Reading a Helical Binder Interface on a Transcriptional Regulator

A binder for this site has to satisfy greasy and charged chemistry side by side. The target is the organic hydroperoxide resistance transcriptional regulator from Alphaproteobacteria, possibly a single domain of it. Its site offers aromatic and aliphatic surface close to several basic side chains and a few acidic ones. Every structure and ranking here is computed, not measured, so whether any design binds remains unknown.

The target sequence is: MTKADTPSPEELMKLDNFLCFAIYSANHAFTRVYKPLLDELDLTYPQYLVMVVLWEKDDQTVGSLGEKLFLESSTLTPMLKRLEAIGYISRIRDRADERQVRVRLTETGRALKAKASTVPCGILDATGMQPAEIGRLKQEIVALRASLLR

The 92-residue starting minibinder is: SEKYRKIVEKARKYLEEKKEIPEDEEELFDVIDQAWKIKMDVMIMSFDVWQEYFKSGGENAEELEKELEVLEELLEELEDFIQEREEYLAEQ

Predicted structure:
């Protein structure tokens, strides 16, 4: 990067505060939309995300879920125990690798998907964005996250 | 504002009342779930205070900055509270 491509310290302060705050405030604004929807499901946000991942592809290891959710297994395990206690999933020792636990939807957990459809609908209504616009924004945010994680 | 004070009072009262980790696993699940719900309320309040801060053009900036400080500290306390209990459950 040449000197001409580097923003000044004043510009860096401005860009950093704006971008960091934009992401932070957008997350909190999503919370305002998510909370009433999640309250109807009686799920916390991370519990909801676990269910979303399983609805896309059932029967995954705890490790695979952790990778998709960016969570350590020690953080994920209590969420899975709670979902199991509620009756939405079952945890089964992997026959091929006893150190791994597989997670599967129960019949009740599969049935919950229909009721949970209100969450993505509520988000679309709240943003007013078209799916293509959301996709582009998501791609940029994911690229940013990948850069910050290096 | 009254909404701000009610949310802060609710969160602080909850953290104090549920300070001890219960031995009953089902009770502990409920404690964590409720802490998450309160955390979401605090997050929403934080956003509302930030919006007022920017809309005010600097009026009441000192008071609003103090409120943001309290809410951020509270979010951290709630996160620590949840994490400690999750780690307890992970260890059995």
């Amino acid at each position: 990067m040449t000197k001409a491509d580097t923003p000044s310290p004043e510009e860096l302060m401005k860009l950093d505060n704006f971008l960091c705050f934009a992401i932070y405030s957008a997350n909190h604004a999503f919370t305002r939309v998510y909370k009433p929807l999640l309250d109807e499901l009686d799920l916390t946000y991370p519990q909801y995300l676990v269910m979303v991942v399983l609805w896309e592809k059932d029967d995954q290891t705890v490790g695979s879920l952790g990778e998709k959710l960016f969570l350590e297994s020690s953080t994920l395990t209590p969420m899975l125990k709670r979902l199991e206690a509620i009756g939405y999933i079952s945890r089964i020792r992997d026959r091929a690798d006893e150190r791994q636990v597989r997670v599967r939807l129960t019949e009740t957990g599969r049935a919950l998907k229909a009721k949970a459809s209100t969450v993505p609908c509520g988000i679309l209504d709240a943003t007013g964005m078209q799916p293509a616009e959301i996709g582009r924004l998501k791609q940029e945010i994911v690229a940013l996250r990948a850069s910050l994680l290096r | 504002s009254e909404k701000y004070r009610k949310i802060v009072e609710k969160a602080r009262k909850y953290l104090e009342e549920k300070k001890e980790i219960p031995e009953d696993e089902e009770e502990l699940f409920d404690v964590i779930d409720q802490a998450w719900k309160i955390k979401m309320d605090v997050m929403i309040m934080s956003f509302d205070v930030w919006q007022e801060y920017f809309k005010s053009g600097g009026e009441n900036a000192e008071e609003l900055e103090k409120e943001l400080e309290v809410l951020e500290e509270l979010l951290e306390e709630l996160e620590d509270f949840i994490q400690e209990r999750e780690e307890y459950l992970a260890e059995q």

On the target, Phe21, Tyr24, Leu43, Pro46 and Pro78 supply nonpolar surface, Arg32, Lys35, Lys81 and Arg82 supply positive charge, and Asp39 and Asp42 supply negative charge. The binder's second helix makes most of the modelled contacts, and its third helix adds a smaller patch. The starting design is the first incumbent. A candidate replaces it only by outperforming it in silico.

1. The first candidate carries one replacement, M40I, in helix 2. It underperforms the incumbent in silico. Met40 packs against the target's Thr31, Tyr34, Lys35 and Leu38, whereas the model offers no reliable placement for Ile40. Both side chains are nonpolar, so a likely factor is shape: isoleucine is shorter and branched. Met40 stays.

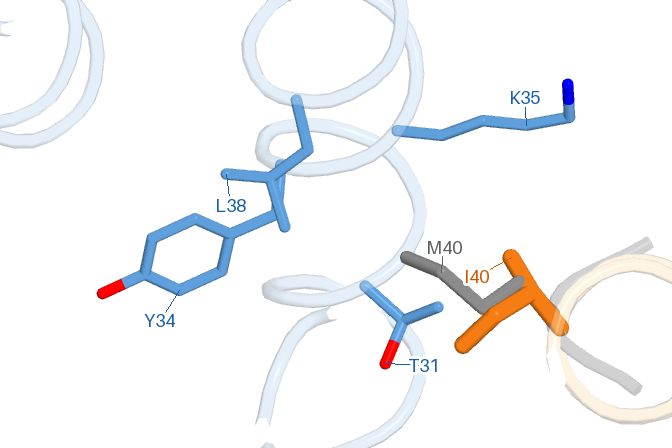
Close-up of M40I, with the old side chain in gray, the new one in orange and target residues Thr31, Tyr34, Lys35 and Leu38 in blue. Throughout, dashed lines are the polar contacts of just the one model drawn; the description keeps to bonds found in a majority of the models.

2. Next comes F29L/I44V/F54L, all in helix 2. This candidate also underperforms in silico. In the incumbent, Phe29 packs on the target's Lys81, Arg82 and Ala85, Ile44 on Thr31, Arg32 and Lys35, and Phe54 on Phe21. The candidate's pose is too uncertain to show what replaces these contacts. All three replacements trim nonpolar bulk, which may weaken packing, but their effects cannot be separated. The incumbent is unchanged.

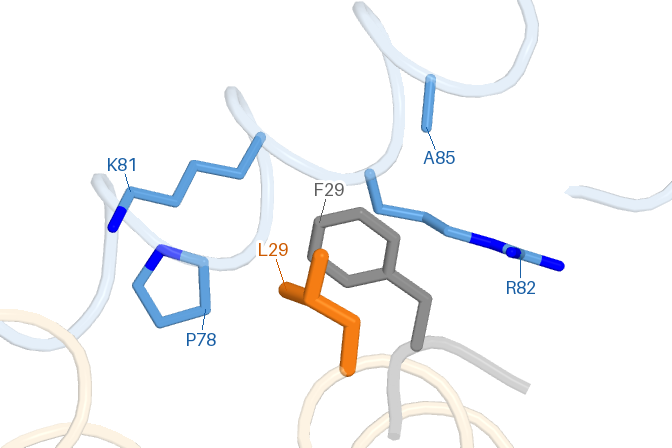
Close-up of F29L with target residues Pro78, Lys81, Arg82 and Ala85.

3. With E25K/F29E/F47W, again in helix 2, the candidate far underperforms the incumbent in silico. Glu25 only grazes the target's Lys81, Phe29 packs on Lys81, Arg82 and Ala85, and Phe47 packs on His28, Ala29 and Arg32. No dependable pose shows the new contacts. Lys25 would bring positive charge towards Lys81, a plausible penalty, though any of the three could be responsible. None is kept.

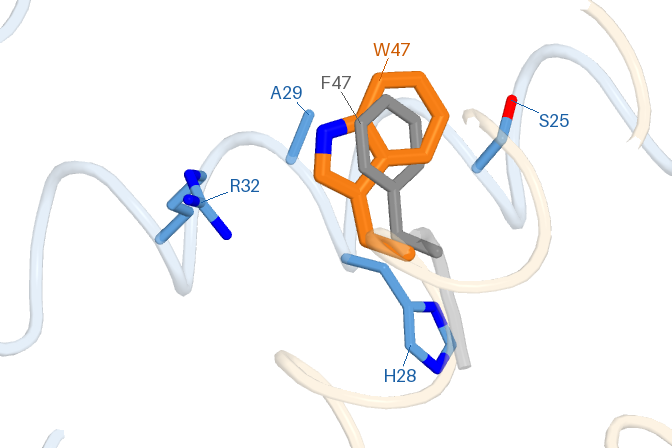
Close-up of F47W with target residues Ser25, His28, Ala29 and Arg32.

4. The pair K37F/M40E changes two helix 2 positions, and it outperforms the incumbent in silico. Lys37 gives up a salt bridge with the target's Asp42, while Phe37 packs on Leu43 and Thr44. Glu40 loses Met40's packing on Tyr34 and Leu38 but keeps Thr31 and Lys35, adding a salt bridge with Lys35. It also sits near Asp39, a like charge. Elsewhere, the binder's Glu72 gains packing on Tyr24. A reasonable inference is that the new nonpolar contact and the new charge pair together outweigh the losses; neither replacement is tested alone. Both are carried forward.

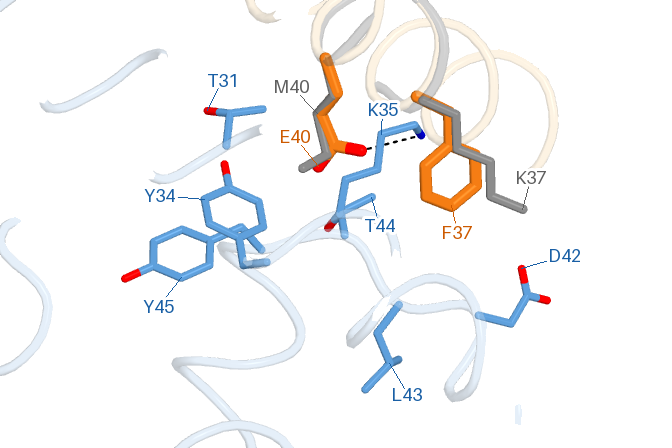
Close-up of M40E and K37F with target residues Thr31, Tyr34, Lys35, Asp42, Leu43, Thr44 and Tyr45.

5. E40K/F54Y/L75Y touches helix 2 twice and helix 3 once. In silico, the candidate far underperforms. Glu40 pairs with the target's Lys35, Phe54 packs on Phe21, and Leu75 makes only slight contact with His28; the new contacts cannot be read with confidence. Lys40 would set positive charge against Lys35, so repulsion may contribute, without excluding the other two replacements. Glu40, Phe54 and Leu75 remain.

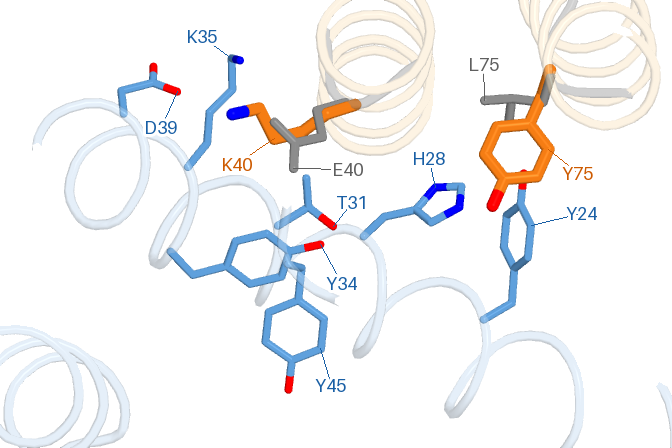
Close-up of E40K and L75Y, laid onto the earlier design's pose, with target residues Tyr24, His28, Thr31, Tyr34, Lys35, Asp39 and Tyr45.

6. A single helix 3 replacement, E86Q, defines this candidate, which outperforms the incumbent in silico. Glu86 packs on the target's Pro78, and so does Gln86. The listed contacts therefore do not account for the gain. One possibility is that a neutral side chain suits a spot where the acid has no modelled charge partner. Gln86 joins the incumbent.

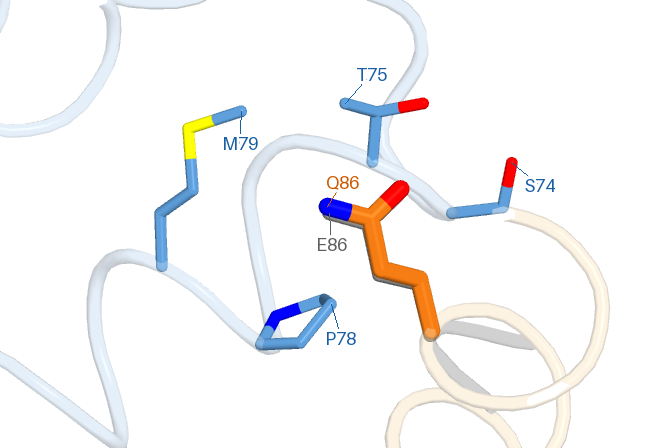
Close-up of E86Q with target residues Ser74, Thr75, Pro78 and Met79.

7. F29Q, alone in helix 2, underperforms the incumbent in silico. Phe29 packs on the target's Lys81, Arg82 and Ala85; Gln29 keeps only Arg82. The binder's Ala90 picks up packing on Pro78, evidently without making up the difference. Glutamine is polar and lacks the aromatic ring, so reduced nonpolar packing is the likely cause. Phe29 is retained.

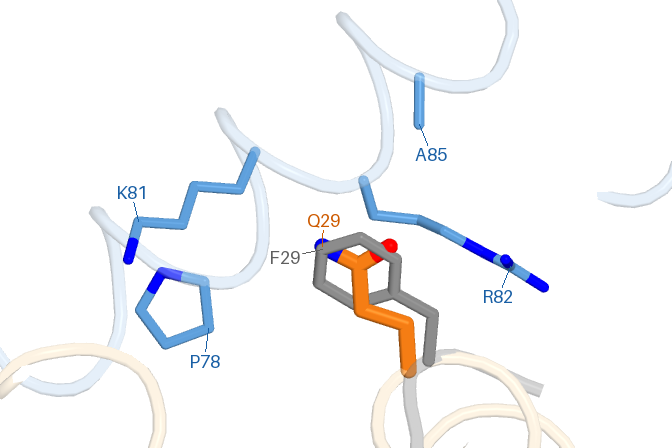
Close-up of F29Q with target residues Pro78, Lys81, Arg82 and Ala85.

8. D33R/D48W/L89Y combines two helix 2 replacements with one in helix 3. Here too the candidate far underperforms in silico. Asp33 packs on the target's Thr44, hydrogen-bonds to Gln47 and forms a salt bridge with Arg82. Asp48 forms another with Arg32, while Leu89 packs on Pro78 and its backbone hydrogen-bonds to Lys81. The new pose is not trustworthy. Losing two acids that face arginines probably hurts, but the share owed to each replacement is unknown. The incumbent stands.

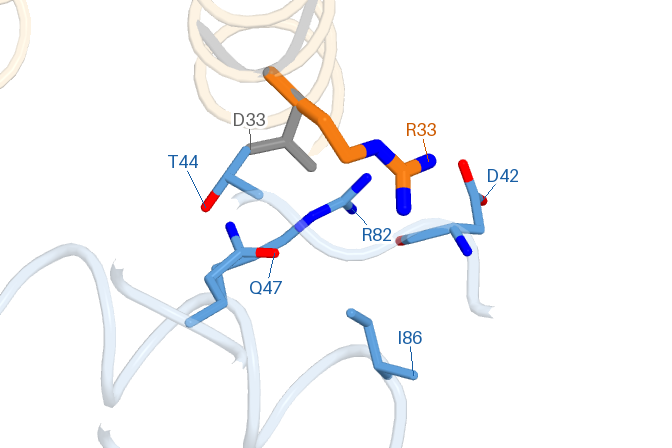
Close-up of D33R, laid onto the earlier design's pose, with target residues Asp42, Thr44, Gln47, Arg82 and Ile86.

9. S46Q/F47Y/Q83R places two replacements in helix 2 and one in helix 3. The candidate outperforms the incumbent in silico. Ser46 has only marginal contact with the target's Tyr24 and His28, whereas Gln46 packs on His28 and hydrogen-bonds to it. Phe47 packs on Ala29 and Arg32; Tyr47 packs on His28 and Ala29. Position 83 has no steady target contact before or after. Trp50 gains packing on Tyr24, Ser25 and His28, though Met43 loses its backbone hydrogen bond to His28. Glutamine's longer polar side chain may help engage His28, but the three effects are not isolated. All three are carried forward.

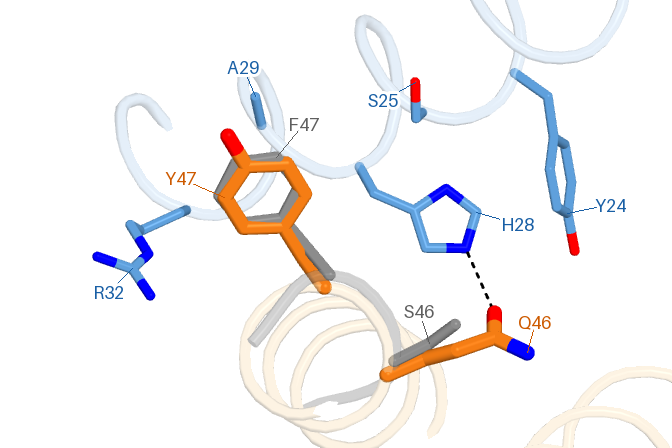
Close-up of F47Y and S46Q with target residues Tyr24, Ser25, His28, Ala29 and Arg32.

10. M43Y stands alone in helix 2, and its candidate underperforms the incumbent in silico. Met43 packs on the target's His28. Tyr43 appears richer: it packs on Asn27, His28 and Thr31, hydrogen-bonds to Asn27, and makes a backbone hydrogen bond to His28. Gln46 also gains a hydrogen bond to Tyr24. Yet Trp50 loses Ser25 and His28, and Glu72 loses its hydrogen bond to Tyr24. The bulkier tyrosine may disturb its neighbors, a reminder that a longer contact list need not mean a better design. Met43 stays.

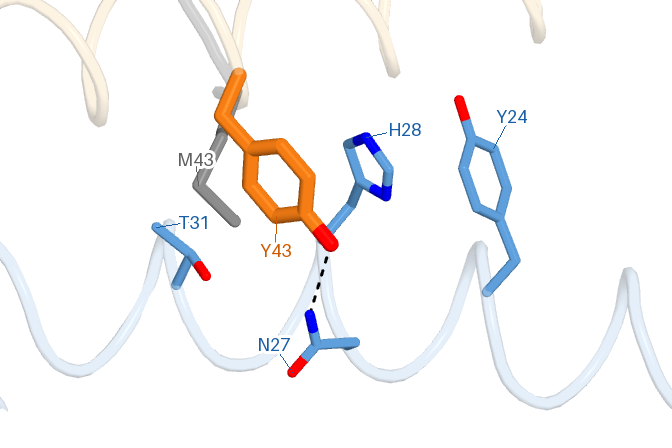
Close-up of M43Y with target residues Tyr24, Asn27, His28 and Thr31.

11. For F29L/E87K/L89A, one replacement in helix 2 and two in helix 3, the candidate roughly matches the incumbent in silico. Leu29 keeps Phe29's packing on the target's Lys81 and Arg82, swapping Ala85 for Pro78. Position 87 makes only slight contact with Ser74 either way. Ala89 retains both packing on Pro78 and the backbone hydrogen bond to Lys81. Glu25 gains a salt bridge with Lys81, Asp33 packing on Arg82, and Gln86 packing on Thr75. Largely preserved nonpolar contact may explain the parity. Nothing is carried forward.

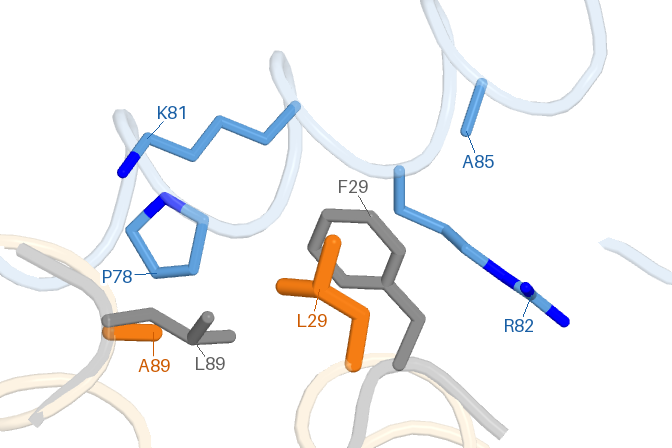
Close-up of F29L and L89A with target residues Pro78, Lys81, Arg82 and Ala85.

12. E40M/E72G/Q86K spans helices 2 and 3, and the candidate far underperforms in silico. Glu40 has its salt bridge with the target's Lys35, Glu72 hydrogen-bonds to Tyr24, and Gln86 packs on Pro78. No confident new contacts are available. Met40 and Gly72 both remove polar groups that engage the target, a likely but unseparated cost. The incumbent keeps all three residues.

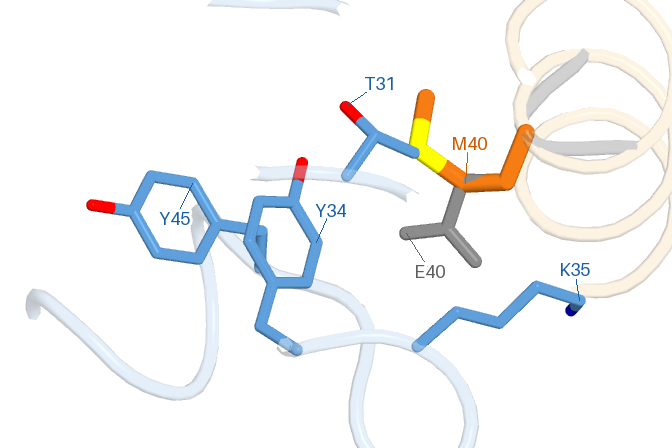
Close-up of E40M, laid onto the earlier design's pose, with target residues Thr31, Tyr34, Lys35 and Tyr45.

13. F29Y/W36L/M43H alters three helix 2 positions; the result far underperforms the incumbent in silico. Phe29 packs on the target's Lys81, Arg82 and Ala85, Trp36 on Thr44 and Pro46, and Met43 on His28. The model does not settle on a pose for the replacements. Leu36 lacks tryptophan's broad aromatic surface, which may matter beside Pro46, but no single change can be blamed. The incumbent holds.

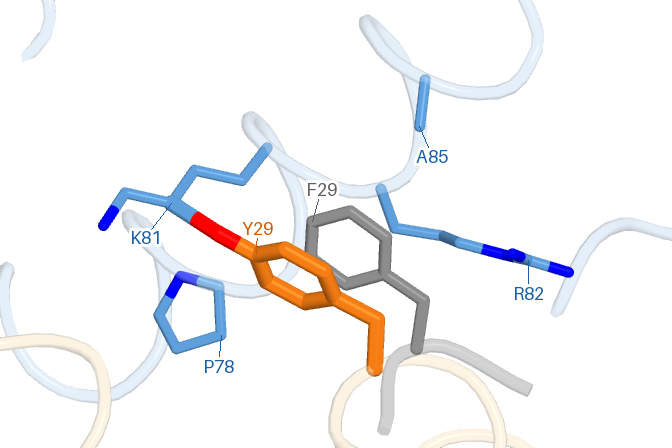
Close-up of F29Y with target residues Pro78, Lys81, Arg82 and Ala85.

14. D48E/F54G/L75Y draws on helices 2 and 3. Its candidate far underperforms in silico. Asp48's salt bridge with the target's Arg32 dwindles to slight contact with Glu48. Phe54 packs on Leu15 and Phe21, while Gly54 has no steady contact. Tyr75 also loses Leu75's marginal touch on Tyr24 and His28, and Trp50 drops Tyr24, Ser25 and His28. Glycine has no side chain to fill the space left by phenylalanine, a probable contributor among three. None is adopted.

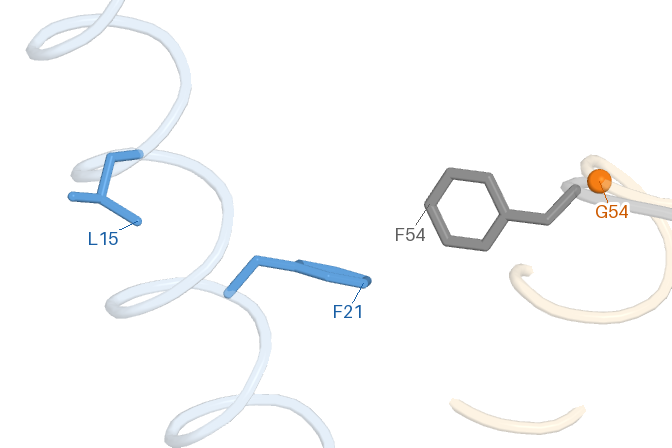
Close-up of F54G with target residues Leu15 and Phe21.

15. F37M/A90K pairs helix 2 with helix 3, and the candidate far underperforms the incumbent in silico. Phe37 packs on the target's Leu43 and Thr44; Met37 makes only slight contact with Lys35 and Asp42. Residue 90 packs on Ser74 as either alanine or lysine. Loss of the aromatic contact is a plausible cause, although A90K is not ruled out. Phe37 and Ala90 stay.

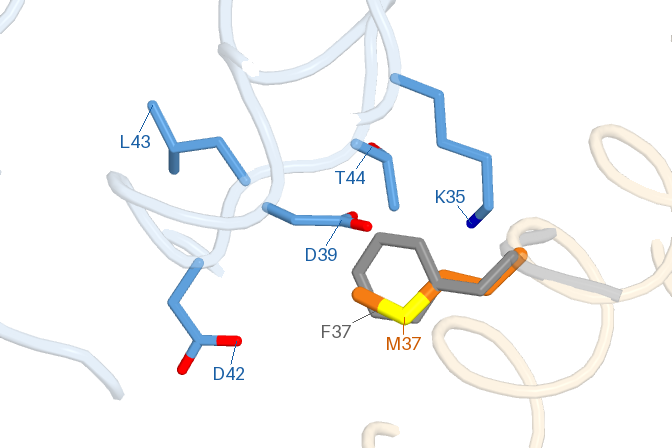
Close-up of F37M with target residues Lys35, Asp39, Asp42, Leu43 and Thr44.

16. E76N/L89A, both in helix 3, gives a candidate that roughly matches the incumbent in silico. Position 76 has no steady target contact in either form. Ala89 loses Leu89's packing on the target's Pro78 but keeps the backbone hydrogen bond to Lys81, and Phe29 loses Ala85. The retained backbone bond may help limit the cost of the smaller side chain. The incumbent is unchanged.

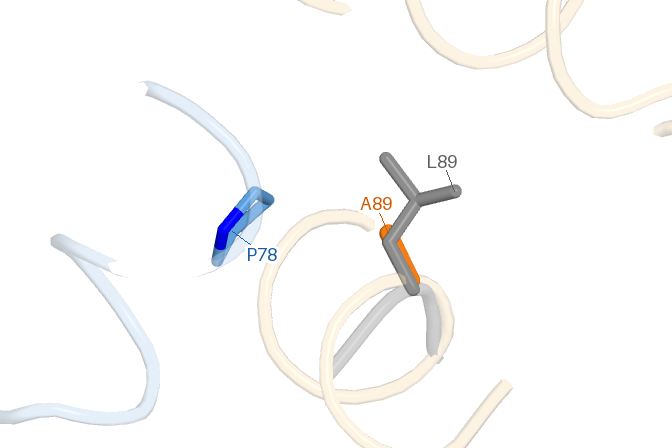
Close-up of L89A with target residue Pro78.

17. I7V/L68I makes conservative nonpolar swaps in helices 1 and 3. In silico, the candidate is about level with the incumbent. Neither position has a steady target contact before or after, which fits the absence of a clear change. Ile7 and Leu68 remain.

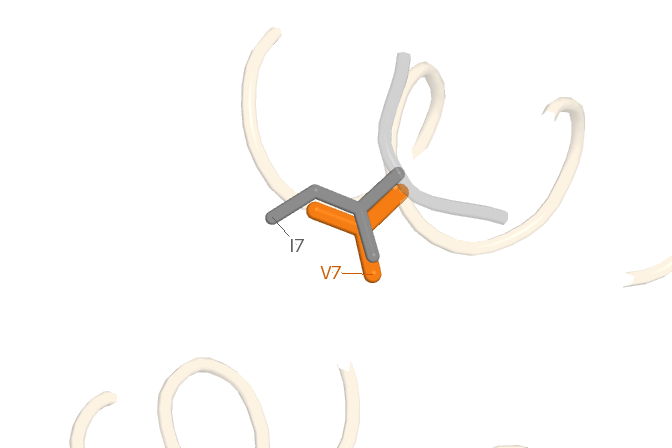
Close-up of I7V, with no target residue close enough to be drawn.

The overall best is therefore the incumbent set by candidate 9, which carries K37F, M40E, E86Q, S46Q, F47Y and Q83R. It far outperforms the starting design in silico. Its sequence is: SEKYRKIVEKARKYLEEKKEIPEDEEELFDVIDQAWFIKEDVMIMQYDVWQEYFKSGGENAEELEKELEVLEELLEELEDFIRERQEYLAEQ

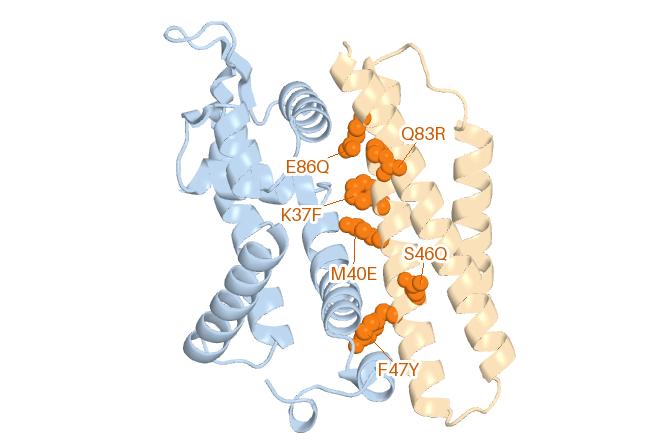
The whole final complex, with the target in pale blue, the binder in pale orange and the side chains that differ from the start as orange spheres.

What this target wants, as far as the predictions show, is a second helix that alternates nonpolar packing with well-placed acids. Position 29 favors a nonpolar side chain: phenylalanine is the safest choice, glutamine alone is worse, and leucine gives mixed results in combinations. Phe37 suits Leu43 and Thr44, Trp36 covers Thr44 and Pro46, and Phe54 and Trp50 cover the Phe21 end. Support for positions 36, 37 and 54 comes only from combined replacements.

Acids at positions 33, 40, 41 and 48 face Arg82, Lys35 or Arg32. The predictions favor keeping them and avoiding positive charge at 33 and 40, though those tests are also combined. Around His28, Met43 is preferred to tyrosine, while Gln46 and Tyr47 arrive in a successful set whose credit remains shared.

In helix 3, neutral Gln86 beats glutamate beside Pro78, the clearest single-replacement gain. Position 89 seems to tolerate alanine, perhaps because its backbone bond to Lys81 persists. The broader advice is to match charge to the nearest target residue, preserve nonpolar packing, and check what neighboring side chains lose before trusting a new contact.